User: The target is Stage 0 sporulation protein A homolog from Eubacteriales.

Target sequence: MKRKLLIVDDEQGIVDMMRSYFSEAYDVLTAYNGKEAIQKAQMQPDLILMDINMPGMDGLSVCRNIRNHVTCPILFCERLLKIGQWSNNK

Starting minibinder: MRRKAIANAAKLIVLMFDIAKNSDPKDLPPAKELFSILIERFRKNFGPEAARKAVREAEEKFRANQ

All structures and outcomes here are computed predictions, assessed at the interface, rather than measurements.

Should the binder edits I19Y and E33V go into the affinity-maturation round?

Model: No; they are predicted to undermine binding severely. In the starting design, our first template, I19 on helix 1 sits against target L49, L75 and C77. E33 on helix 2 forms a salt bridge with target R3 and a hydrogen bond to target Y26. Tyrosine may crowd the hydrophobic patch, and valine cannot make those polar bonds, but the variant has no reliable pose to inspect.

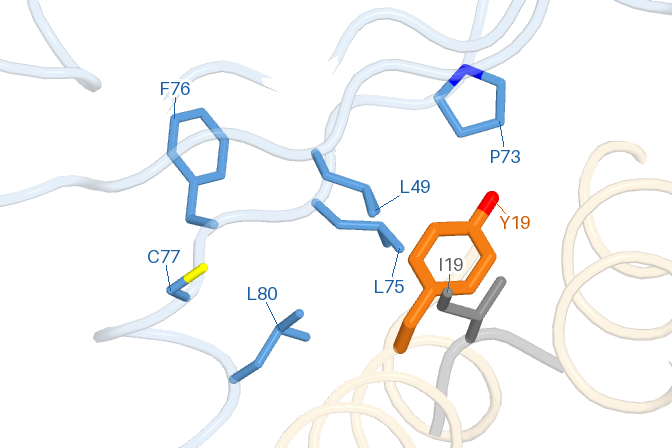
I19Y near target L49, L75 and C77, with the old side chain gray, the new one orange and target residues blue. The close-ups each come from a single predicted structure, whose polar contacts are dashed; a bond that most other predictions lack is treated as absent in the text.

User: Briefly: D27M with N65W, and binding?

Model: They are predicted to impair it. On helix 2, M27 touches target P73 and L75 as D27 does. On helix 3, W65 trades packing against target L80 and W86, and a hydrogen bond to W86, for contact with I83. The binder shifts, possibly to accommodate the larger ring.

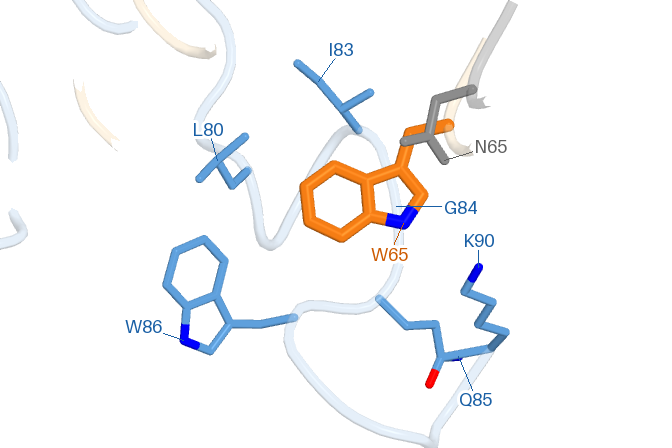
N65W near target L80, I83 and W86.

User: Are L34S and R41K a gain-of-affinity pair?

Model: No, predicted affinity drops sharply, and the binder cannot be placed with confidence. On the template's helix 2, L34 nestles against target F22, Y26 and L47, while R41 engages the target's S20 backbone, Y21 ring and E24 charge. Serine probably leaves that hydrophobic site underfilled, and lysine keeps the charge but lacks arginine's flat hydrogen-bonding group.

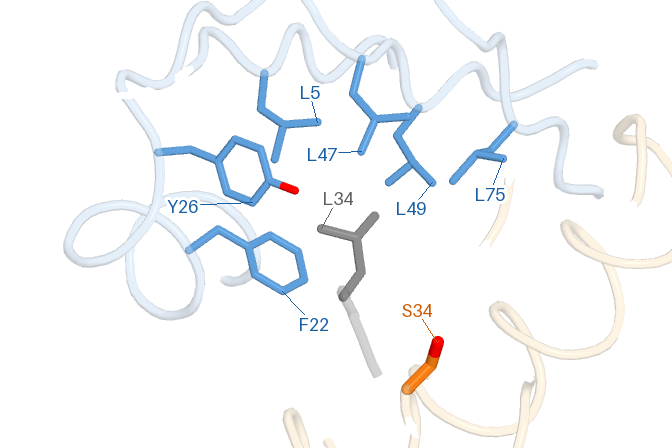
L34S, overlaid on the template's pose, near target F22, Y26 and L47.

User: Which direction does affinity move with K21N and E33D?

Model: Downward, in the prediction. Binder position 21 has no consistent target contact either way. The shorter D33 only grazes target Y26 and loses the salt bridge to target R3, suggesting that reach matters as well as charge.

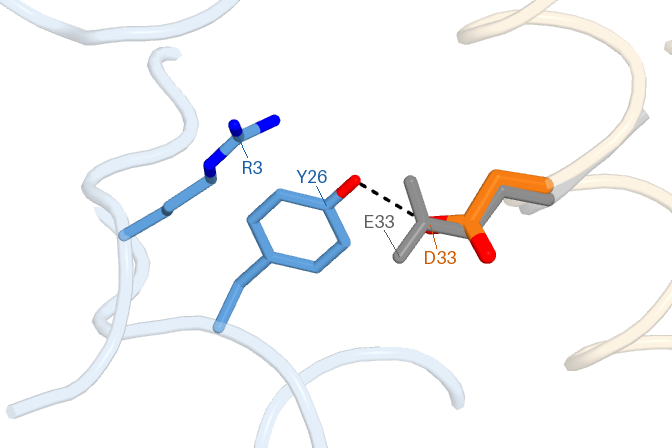
E33D near target R3 and Y26.

User: Should D18H and L34V be carried forward?

Model: No; they are expected to weaken binding greatly. On helix 1, H18 touches target C77, E78 and I83 but lacks D18's hydrogen bond to the E78 backbone. The smaller V34 keeps target F22 while losing Y26 and L47. The binder moves, and its I19 leaves target L49. Either edit could be responsible.

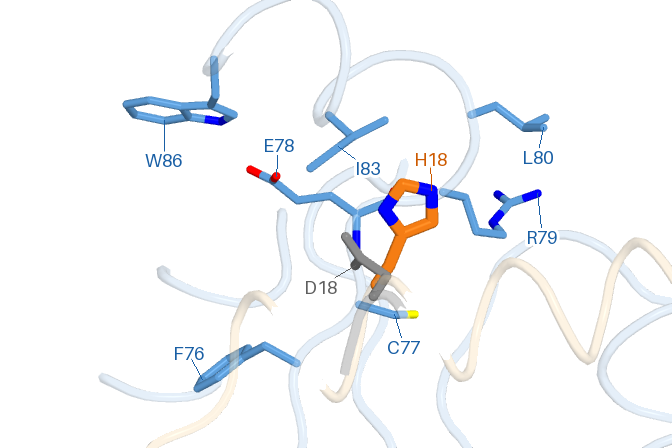
D18H near target C77, E78 and I83.

User: In short, what do D18R and N65M do to binding?

Model: They have essentially no predicted effect, so the template stays. R18 gives up the bond to the target's E78 backbone and merely brushes E78, R79 and W86. M65 rests against target W86 without a hydrogen bond. The pose changes and binder I37 reaches target A25, perhaps offsetting the losses.

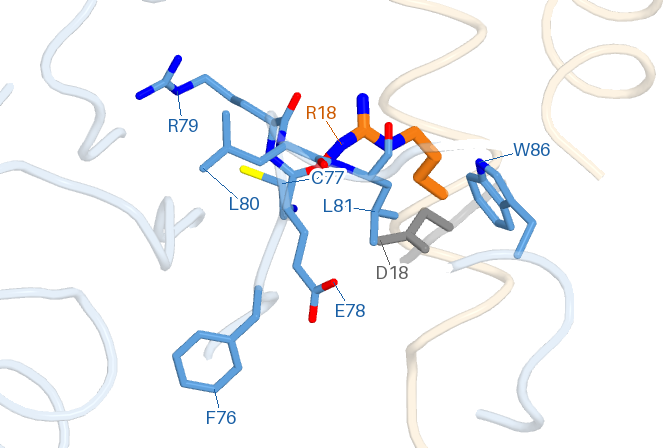
D18R near target E78, R79 and W86.

User: Do I19F and L34M bring a gain in affinity?

Model: No, they reduce predicted affinity. F19 adds target F76 to its contacts, and M34 gains target L5 and L49 but loses Y26. As the binder shifts, its M16 and I37 reach target F22 and A25 respectively, while its L12 leaves target M18. These contacts don't readily explain the decline, though shape may matter beyond hydrophobicity.

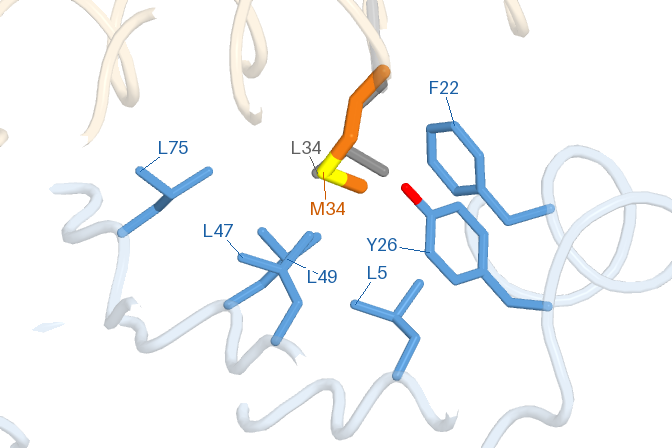
L34M near target L5, F22, Y26, L47 and L49.

User: Which way does affinity go with I19D and E33N?

Model: Steeply downward, by prediction, with no dependable pose. Aspartate would put a charge against target L49, L75 and C77, where shedding water is probably costly. Neutral N33 cannot keep the salt bridge to target R3.

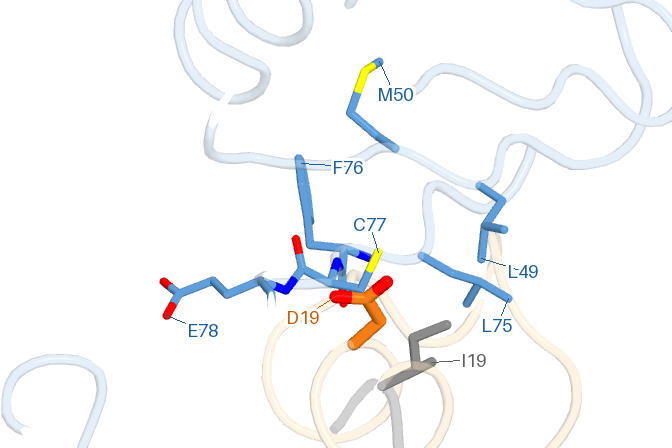
I19D, overlaid on the template's pose, near target L49, L75 and C77.

User: Do D18K and S23K belong in the maturation round?

Model: No; modelled binding suffers badly. In a shifted pose, K18 loses the bond to the target's E78 backbone and lies against its positively charged R79. In the binder's loop, K23 loses a faint contact with target L75. Repulsion may contribute, although the earlier variant with R18, which only brushes R79, tolerates a positive charge here.

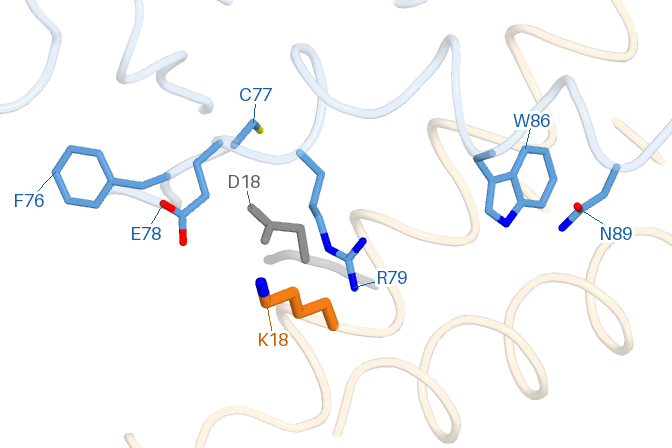
D18K near target E78 and R79.

User: Briefly: A9E plus L38Q, and binding?

Model: They are predicted to impair it heavily, leaving the binder's placement uncertain. In the template, A9 on helix 1 grazes target Y21, and L38 on helix 2 lies against target Y21 and F22. Charged or polar replacements probably suit this aromatic surface poorly.

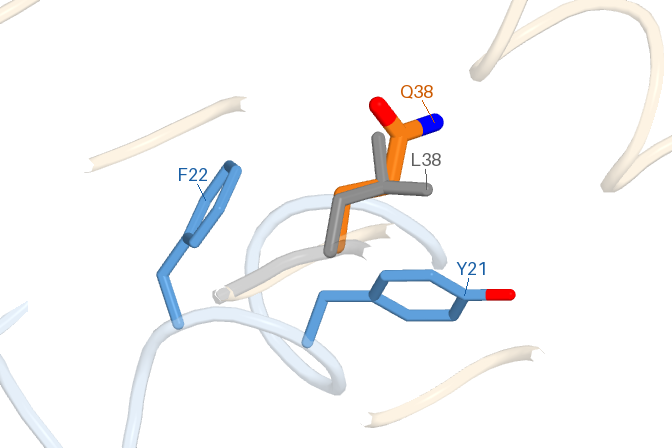
L38Q near target Y21 and F22.

User: Is E59R with N65M a gain-of-affinity combination?

Model: Yes, predicted affinity improves, and this variant becomes the template. Binder position 59 on helix 3 makes no lasting target contact before or after. M65 keeps packing against target W86 but loses the hydrogen bond and the contact with target L80, and the pose shifts. The contacts don't explain the gain, and neither edit is tested alone.

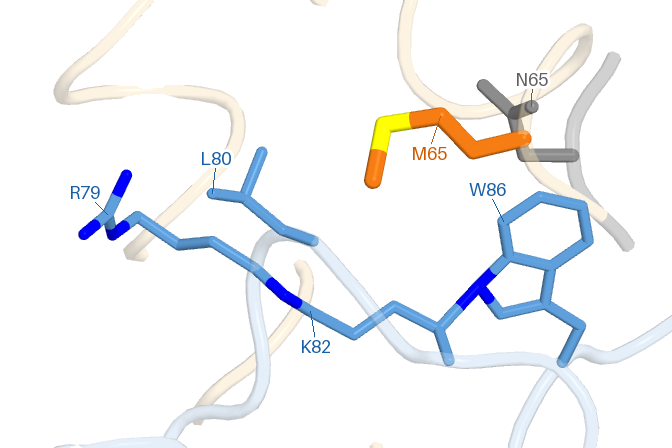
N65M near target L80 and W86.

User: Where does affinity move with A9V and R41F?

Model: Far downward, as computed. Both new side chains lean on target Y21, but F41 loses arginine's hydrogen bonds to the target's S20 and Y21 backbone and its salt bridge to E24. Binder K11 and L38 gain target W86 and F22 respectively, while binder I19 loses target C77. The added packing seems a poor exchange for those polar bonds.

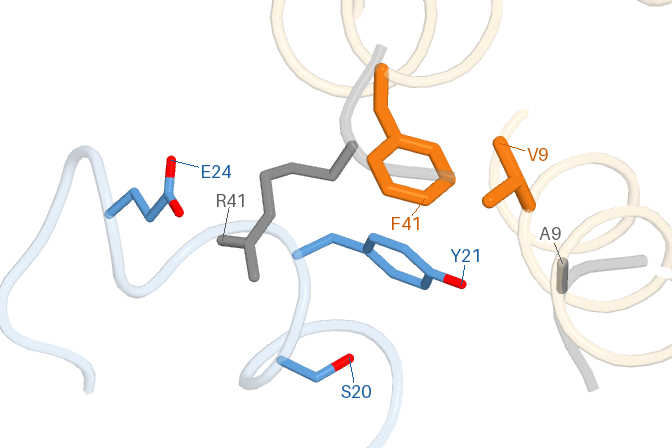
R41F and A9V near target S20, Y21 and E24.

User: Should N8R and K11Y go into the maturation round?

Model: Yes; they are predicted to boost binding, and both join the template. On helix 1, R8 keeps target M17 and adds I83. Whereas K11 has no steady partner, Y11 fits against target I14, K82, I83 and W86 and hydrogen-bonds to the L81 backbone. Target W86 also gains packing from binder A10 and V14 and a hydrogen bond with the binder's A7 backbone. Tyrosine's ring and hydroxyl plausibly suit this partly hydrophobic, partly polar site, though credit belongs to the pair.

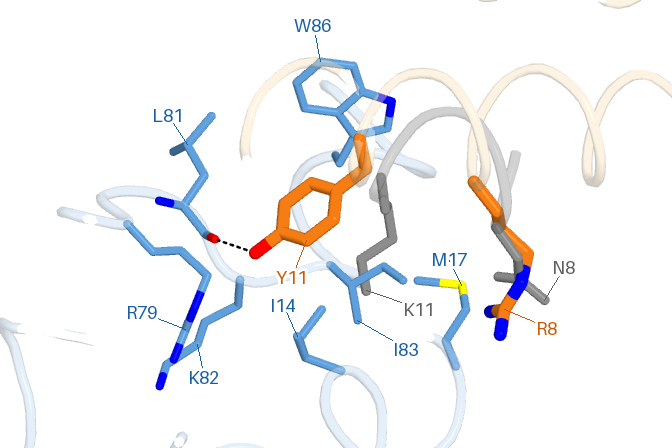
K11Y and N8R near target I14, M17, L81, I83 and W86.

User: In brief, how do Y11R and E33Y affect binding?

Model: They greatly impair predicted binding. Binder R11 forms a salt bridge with target E11 but keeps only target I83 from tyrosine's contacts. Y33 lies against target Y26 without glutamate's polar bonds. Binder D27 settles against target L75, but binder A7 loses its bond to target W86 and binder L15 leaves target R79. The new contacts apparently cannot repay the losses.

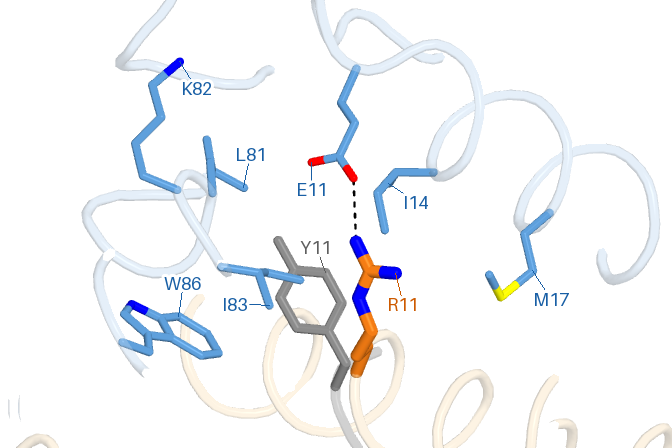
Y11R near target E11, I14, I83 and W86.

User: Are D27I and K61L gain-of-affinity edits?

Model: No, together they cut predicted affinity sharply. I27 presses against target L75, replacing light contacts with P73, I74 and L75. On helix 3, L61 touches target W86 as K61 does. Binder P30 gains target L75, but binder V14, D18 and N22 lose target W86, E78 and F76 respectively, so the cost may lie in looser packing along helix 1.

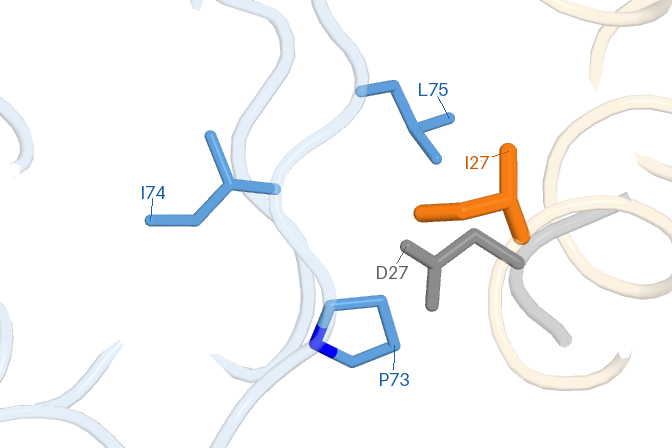
D27I near target P73, I74 and L75.

User: Which direction does affinity take with L15D and L34V?

Model: Sharply downward in the prediction, and no trustworthy pose emerges. The template's L15, on helix 1, lies against target M18, C77 and R79. Aspartate would probably bury a charge there, despite the nearby arginine, while valine may again fall short of target Y26 and L47.

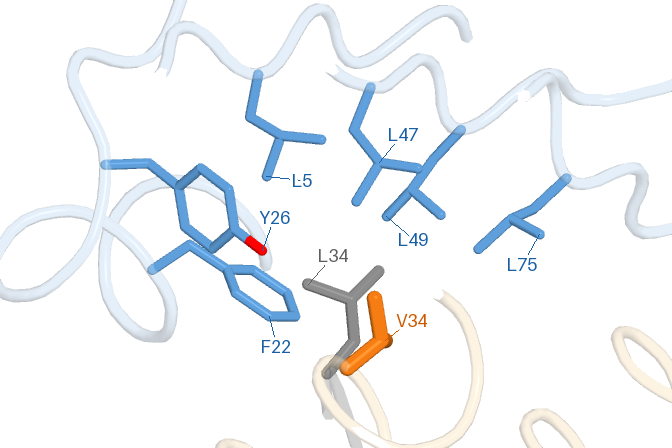
L34V near target F22, Y26 and L47.

User: Should L15T and K61I be taken forward?

Model: No; they are expected to undermine binding substantially. T15 keeps target M18 and C77 and swaps R79 for L80, while I61 still touches target W86. However, binder A7, A10 and V14 all lose their hold on W86. Either edit might disturb how helix 1 meets that ring.

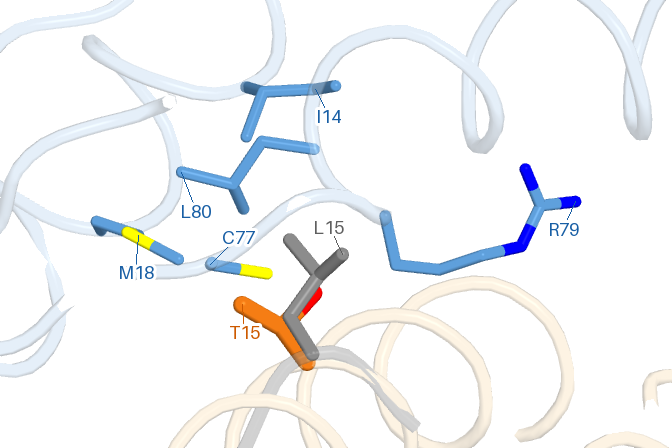
L15T near target M18, C77, R79 and L80.

User: Which design is best overall?

Model: The template carrying N8R, K11Y, E59R and N65M. It is predicted to bind far better than the start, with a confidently modelled interface.

Its sequence: MRRKAIARAAYLIVLMFDIAKNSDPKDLPPAKELFSILIERFRKNFGPEAARKAVREAREKFRAMQ

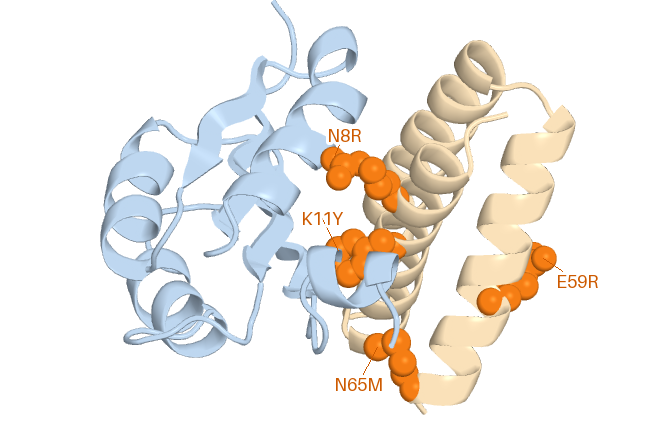
The final complex, with the target pale blue, the binder pale orange and side chains that differ from the start as orange spheres.

User: What does this target want from a binder?

Model: The predictions favor a closely fitted hydrophobic face on helices 1 and 2. Leucines at binder positions 12, 15 and 38 cover target M17, M18 and Y21. Binder I19 meets target L49, L75 and C77, and binder L34 meets target F22, Y26 and L47.

Around that face, they favor polar side chains of suitable reach: binder D18 for the target's E78 backbone, binder E33 for target R3 and Y26, and binder R41 for the target's S20 backbone. They also favor binder R8 with Y11, extending the interface over target I83 and W86, and binder R59 with M65, for unclear reasons.

They disfavor variants with smaller or polar residues in the hydrophobic face, aromatics at binder position 19, or replacements for binder Y11, E33 and R41. Adding hydrophobic residues at binder positions 27 and 61 also fares poorly. Because every variant pairs its edits, these preferences for individual positions remain inferences.